User: The target is a bacterial SMI1/KNR4 family protein, or possibly one domain of it: MKIKDLEQELIAINVPKDIYSILKGGLPNEQYCISKDGDNWEVYYSERGNKSGLIIFDNEDMACEYFYKTVAKYAKG

The starting binder is a nanobody: QLQLVESGGGLVQAGGSMRLSCAASRNIEDYLVGWHRQAPGKQRELVAKIFFRGTSYADSVKGRFTISRDNTKNTVYLQMNSLKVEDTAVYYCAAAEEILGPVYWGQGTQVTVSS

Predicted structure:
């Protein structure tokens, strides 16, 4: 999937909006993050000022699918 | 736990080909799987990764290496063509199910490319 569609896919399965951050970058408190860094994509969990579990992708579809897989487990429903 | 065992390494002449296998102890269809390598005196570097149908490669191997998998055998492959002396390294496979989950590593297989 593409980054422009990622949030709608998460909304469709009722993932709480407060657990993820899309295209905001940085070190928010206790959120799964996906952001663009140059030509690359960063996927990580932000906690205590750190990027935990950071993986860098050069492929948007891979980054979004990997992010979605992790975050989808929080779906309500 | 998930166990990964690499095989297929050995000695090969420059310009040759070799296929590495990463056999998993259980189904890894939905894991992010990568091949990494470490040459003597260097840091371990990512070579290729696969997640579902998506693949990506380090610039140094694009066009020469292909990552693939056979989910019926719980195995991920690295086909290495047009090998160079600079490809000499220990090759490791790694697998992760999710962000913050454990990363599982194999013990590695040696690839030596002679001129």

Where on the target does it sit?

Advisor: The site spans strands carrying target Tyr32, Val43 to Tyr45 and Ile55 to Phe57, a loop containing Asp58, and a helical stretch from Met62 to Lys73. Numbering runs sequentially along each chain, with no antibody scheme. All structures and outcomes here are computed, and none is confirmed by experiment. Each variant is made from, and compared with, the best design so far, called the baseline.

User: How does the S56E variant bind compared with the starting design?

Advisor: It is predicted to bind more tightly, and becomes the baseline. Binder Ser56, in CDR2, only grazes target Asp58 and Met62. The longer glutamate rests against both, reaches Phe57 and hydrogen-bonds to the Asp58 backbone. These contacts apparently outweigh the cost of approaching that aspartate's negative charge.

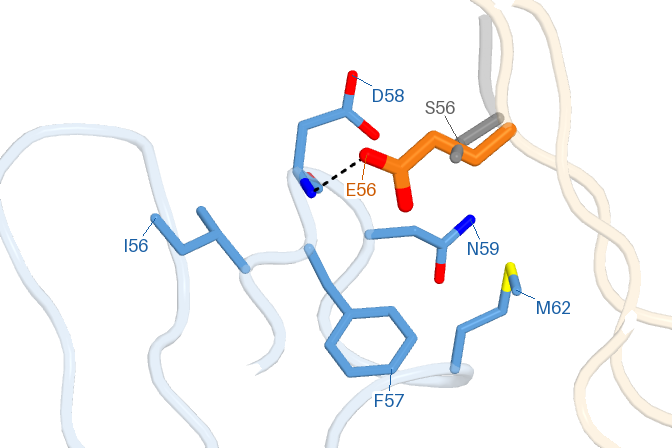
S56E beside target Phe57, Asp58 and Met62, with the old side chain gray, the new one orange and target residues blue. Each close-up shows one of several predicted models, with close polar atoms joined by dashes; a bond that most other predictions lack is treated as absent in the text.

User: What effect does I99S have on binding?

Advisor: A very unfavourable one: predicted binding suffers badly, so Ile99 stays. This CDR3 residue nestles among target Tyr32, Val43, Tyr44, Gly53, Tyr66 and Thr70, and its backbone hydrogen-bonds to the last two. Serine keeps only the interactions with Tyr66. It is probably too small and polar to fill this largely hydrophobic pocket between strands and helix.

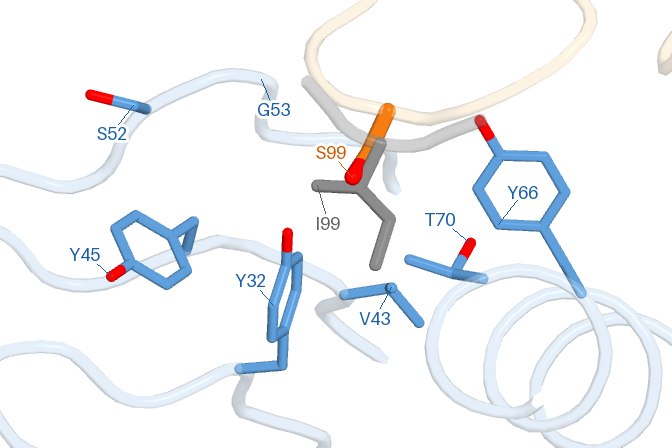
I99S with target Tyr32, Val43, Tyr66 and Thr70.

User: How does predicted affinity change with E56R?

Advisor: It falls steeply, and Glu56 is kept. The glutamate contacts target Phe57, Asp58 and Met62, whereas the arginine variant cannot be placed reliably on the target. A positive charge might seem a natural partner for Asp58, but the prediction does not support that, and there are no dependable new contacts to show why.

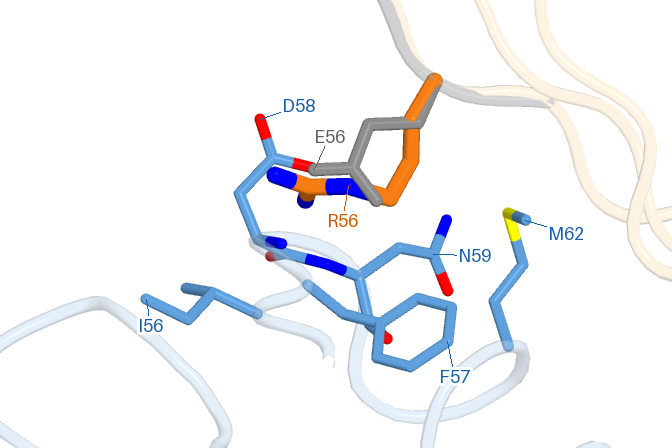
E56R laid onto the baseline pose, near target Phe57, Asp58 and Met62.

User: Does F51R enhance binding or diminish it?

Advisor: Modelled binding is greatly diminished, so Phe51 remains. This CDR2 ring lies against Glu65, Tyr66 and Lys69 on the target helix. With arginine, no trustworthy arrangement emerges. A flexible, charged side chain is plausibly a poor replacement for a flat, nonpolar surface, even with an acidic target residue nearby.

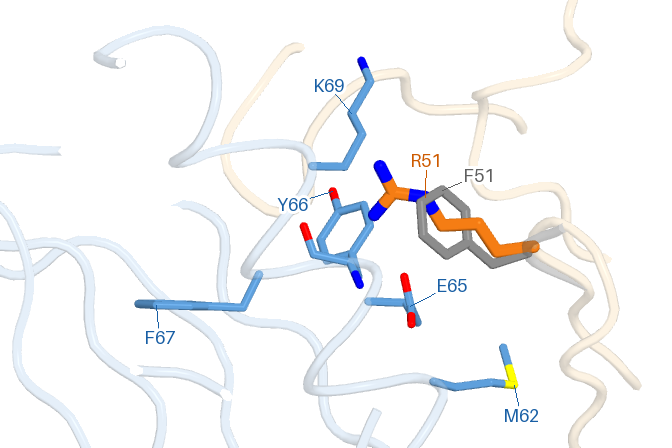
F51R superimposed on the baseline pose, with target Glu65, Tyr66 and Lys69.

User: Is K49W a substitution to adopt or avoid?

Advisor: One to avoid, since predicted binding drops sharply. Binder Lys49, in CDR2, hydrogen-bonds to the backbone of target Ile56 and leans on Phe57. Tryptophan does neither and merely brushes Met62. Binder Phe52 gains contact with target Glu65, but binder Asp30 loses its packing and salt bridge with target Lys69. The bulky ring may fit poorly beside the strand, and the baseline keeps lysine.

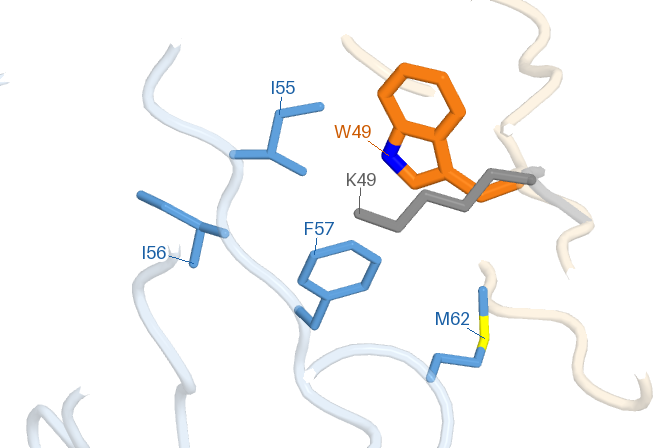
K49W with target Ile55, Ile56, Phe57 and Met62.

User: Is binding lost, kept or gained with I99F?

Advisor: It is predicted to decline heavily, leaving the baseline unchanged. Phenylalanine touches all of isoleucine's target neighbours, plus Tyr45, but the hydrogen bonds from its backbone to Tyr66 and Thr70 disappear. Binder Glu98 also loses its backbone bond to target Tyr66, Glu97 its salt bridge to target Lys69, and Leu32 its contact with target Phe57. The larger ring seems to enter the pocket at the cost of unseating the loop.

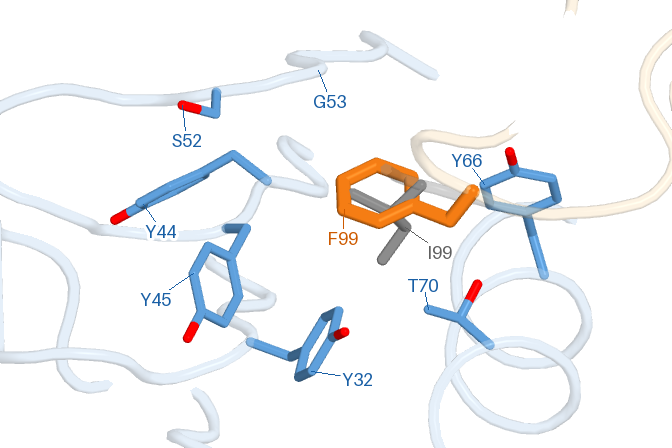
I99F among target Tyr32, Tyr44, Tyr45, Tyr66 and Thr70.

User: How does the K49Y variant compare with the baseline?

Advisor: It is expected to bind about as well, and Lys49 is retained. Tyrosine exchanges lysine's contacts with target Ile56 and Phe57 for packing against Ile55, which may compensate. As with tryptophan, binder Phe52 meets target Glu65 and binder Asp30 loses its salt bridge, so those two shifts alone are unlikely to explain the tryptophan result.

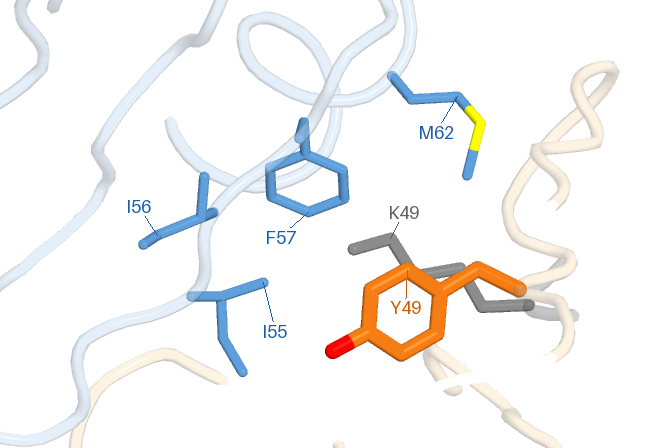
K49Y beside target Ile55, Ile56 and Phe57.

User: How would you characterise the effect of T55P?

Advisor: As strongly unfavourable for predicted binding, so it is not carried forward. Binder Thr55, in CDR2, only skims target Met62. Proline makes no consistent target contact, and the nanobody sits in a different pose. Proline restricts the backbone and removes an amide hydrogen, so an altered loop shape is a likelier cause than the loss of one faint contact.

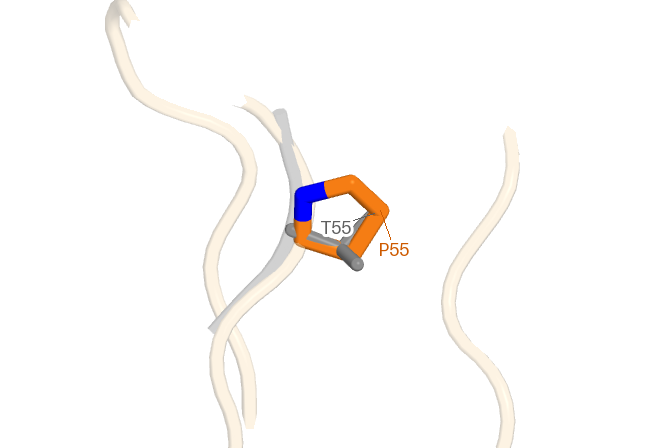
T55P, with the old binder laid onto the new pose.

User: What happens to predicted affinity with F51K?

Advisor: It falls a long way, and Phe51 stays. The ring's packing against target Glu65, Tyr66 and Lys69 gives way to a complex too uncertain to interpret. Lysine, like arginine, has a long hydrocarbon stem, but that apparently cannot stand in for an aromatic face.

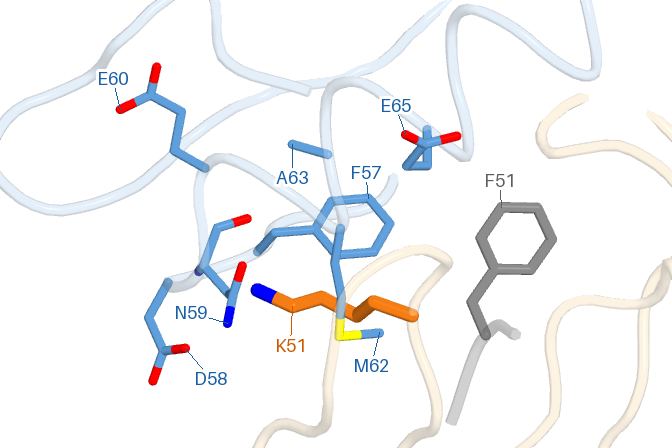
K51 of the F51K variant laid onto the baseline pose, near target Phe57, Met62 and Glu65.

User: Is binding enhanced or diminished by K49M?

Advisor: It is severely diminished in the prediction, so the baseline holds. Methionine has roughly lysine's length but cannot donate its hydrogen bond to the target Ile56 backbone, and the variant finds no convincing pose. That bond cannot be the whole story, because tyrosine manages without it. Perhaps this position needs some hold on the strand, through either the bond or packing on target Ile55.

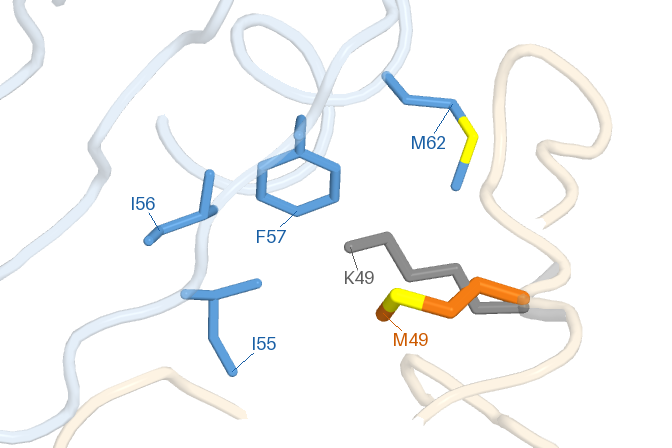
K49M overlaid on the baseline pose, with target Ile55, Ile56 and Phe57.

User: Should F51G be used or avoided?

Advisor: Avoided, as computed binding drops drastically. Glycine removes the whole side chain that covers target Glu65, Tyr66 and Lys69, and the binder's placement becomes unreliable. No charge is introduced this time, which suggests that the ring itself matters, although glycine may also loosen the backbone. Phe51 is kept.

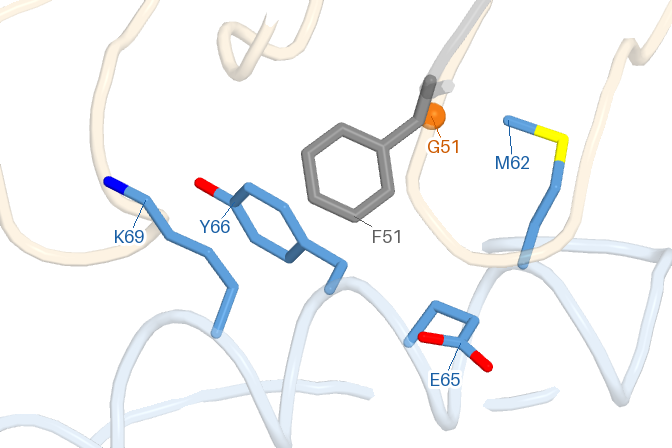
F51G laid onto the baseline pose, beside target Met62, Glu65, Tyr66 and Lys69.

User: Is binding lost, kept or gained with E98G?

Advisor: Predicted binding is essentially preserved, and the baseline keeps Glu98. This CDR3 glutamate touches target Thr70 and forms a salt bridge with Lys73. Glycine gives up both but retains the backbone hydrogen bond to target Tyr66. Binder Glu97 loses its bonds to target Lys69, while binder Ile99 picks up target Tyr45. The backbone at position 98 may therefore matter more than the charge.

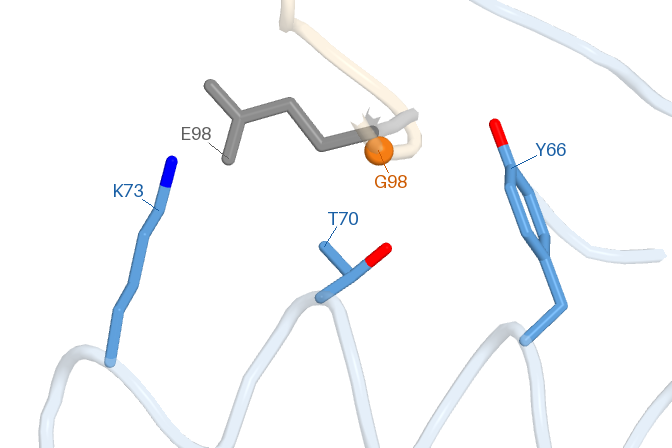
E98G with target Tyr66, Thr70 and Lys73.

User: How does the E56Y variant bind relative to the baseline?

Advisor: Far more weakly, according to the prediction, so Glu56 remains. Tyrosine still lies against target Asp58, but lacks glutamate's hydrogen bond to that backbone and its contacts with Phe57 and Met62. Binder Glu98 also comes away from target Thr70. Glutamate's advantage over serine thus seems to reflect a particular fit, which size alone does not supply.

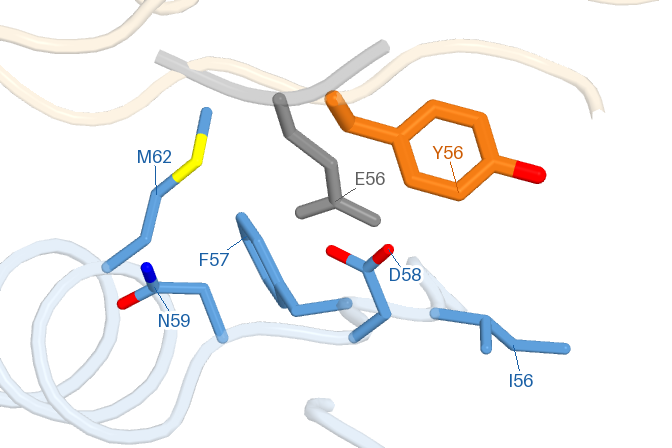
E56Y near target Phe57, Asp58 and Met62.

User: What is the effect of F51V?

Advisor: It is highly unfavourable for modelled binding, and the baseline is unchanged. The valine variant has no well-defined position on the target. Valine is hydrophobic, but it is short and branched, and probably cannot span target Glu65, Tyr66 and Lys69 as phenylalanine does.

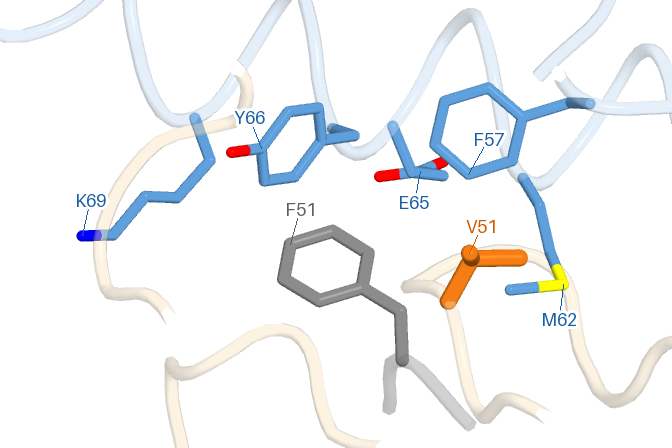
F51V superimposed on the baseline pose, with target Glu65, Tyr66 and Lys69.

User: How does L32T change predicted affinity?

Advisor: Predicted affinity falls sharply, so Leu32 stays. This CDR1 leucine sits on a hydrophobic patch formed by target Ile55, Phe57 and Tyr66. The threonine variant yields no credible complex. A shorter side chain bearing a hydroxyl would presumably cover that patch poorly and be costlier to bury.

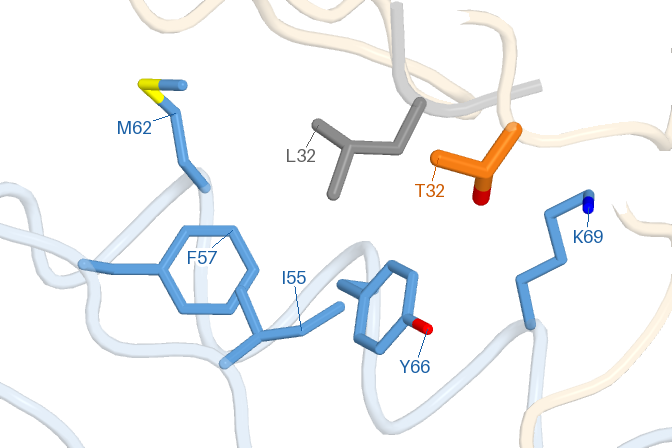
L32T overlaid on the baseline pose, with target Ile55, Phe57 and Tyr66.

User: Does G101S enhance binding or diminish it?

Advisor: Predicted binding is enhanced, and G101S joins S56E in the baseline. Neither glycine nor serine at this CDR3 position makes a lasting target contact. The binder even loses the Glu97 salt bridge to target Lys69, the Glu98 contact with target Thr70 and the Ile99 contact with target Gly53. The contacts do not explain the gain, though serine might steady the loop by being less flexible.

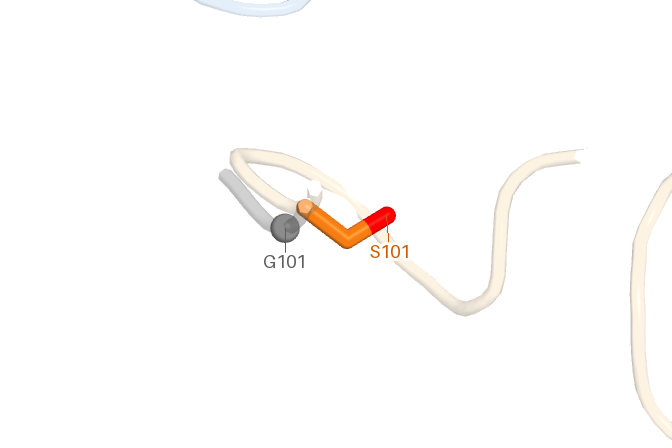
A close-up of G101S in the binder.

User: Is A96I one to adopt or avoid?

Advisor: One to adopt: it boosts predicted binding and enters the baseline. Binder Ala96, in CDR3, hardly reaches target Tyr66. Isoleucine settles against target Ile55, and binder Glu98 gains packing with target Lys73. The larger nonpolar side chain probably helps by covering more of the patch that binder Leu32 also uses.

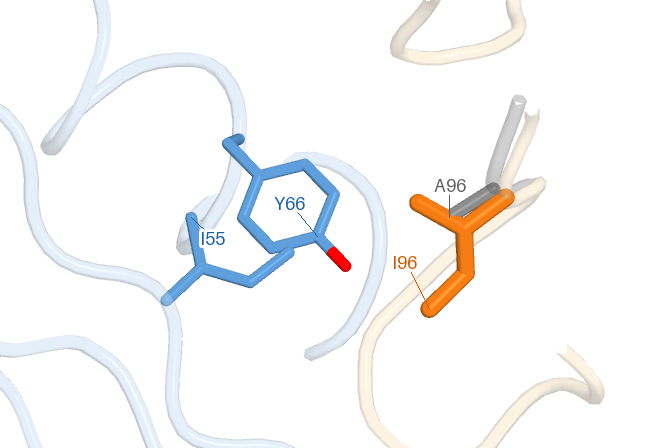
A96I with target Ile55 and Tyr66.

User: Is binding lost, kept or gained with E98P?

Advisor: Computed binding declines greatly, so Glu98 stays. Proline lies against target Tyr66 and Thr70, but the backbone hydrogen bond moves from Tyr66 to Thr70 and the salt bridge to Lys73 goes. Binder Asp30 loses all its interactions with target Lys69, which binder Phe52 now touches. Since glycine is tolerated here on an earlier baseline, proline's backbone constraint is a more plausible cause than the missing charge.

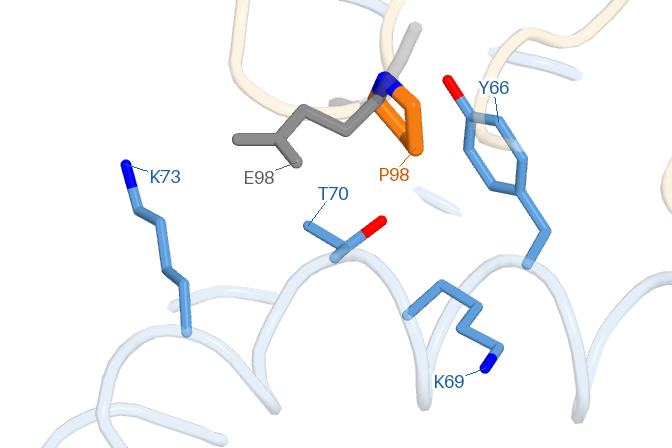
E98P with target Tyr66, Lys69, Thr70 and Lys73.

User: Which design ranks highest overall?

Advisor: The one combining S56E, G101S and A96I. It is predicted to bind far better than the start, with a confidently modelled interface. Its sequence is: QLQLVESGGGLVQAGGSMRLSCAASRNIEDYLVGWHRQAPGKQRELVAKIFFRGTEYADSVKGRFTISRDNTKNTVYLQMNSLKVEDTAVYYCAAIEEILSPVYWGQGTQVTVSS

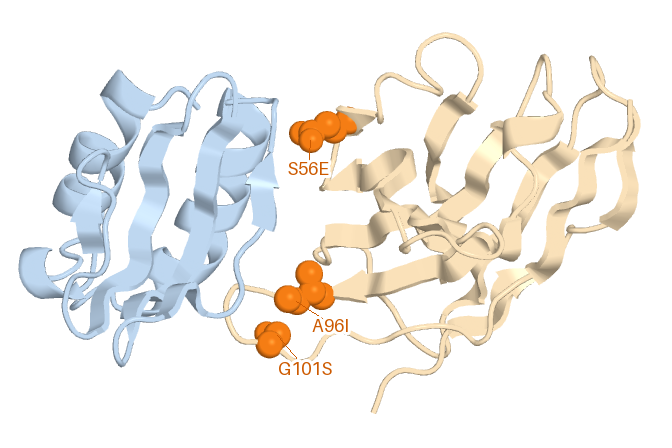
The final complex, with the target pale blue, the binder pale orange and the side chains that differ from the start as orange spheres.

User: What does this target want from a binder?

Advisor: The predictions favour closely fitted nonpolar side chains at the centre. Binder Ile99 fills the pocket between strands and helix, Phe51 lays a ring along the helix, and Leu32 covers target Ile55, Phe57 and Tyr66, with Ile96 adding contact at Ile55. Beside them, binder Glu56 and Lys49 hydrogen-bond to the target backbone, although tyrosine serves about equally at 49. Serine is preferred to glycine at binder position 101, for unclear reasons, and individual salt bridges to the target's helical lysines appear dispensable.

On the binder, the predictions argue against serine or phenylalanine at 99, small or positively charged residues at 51, threonine at 32, arginine or tyrosine at 56, tryptophan or methionine at 49, and proline at 55 or 98.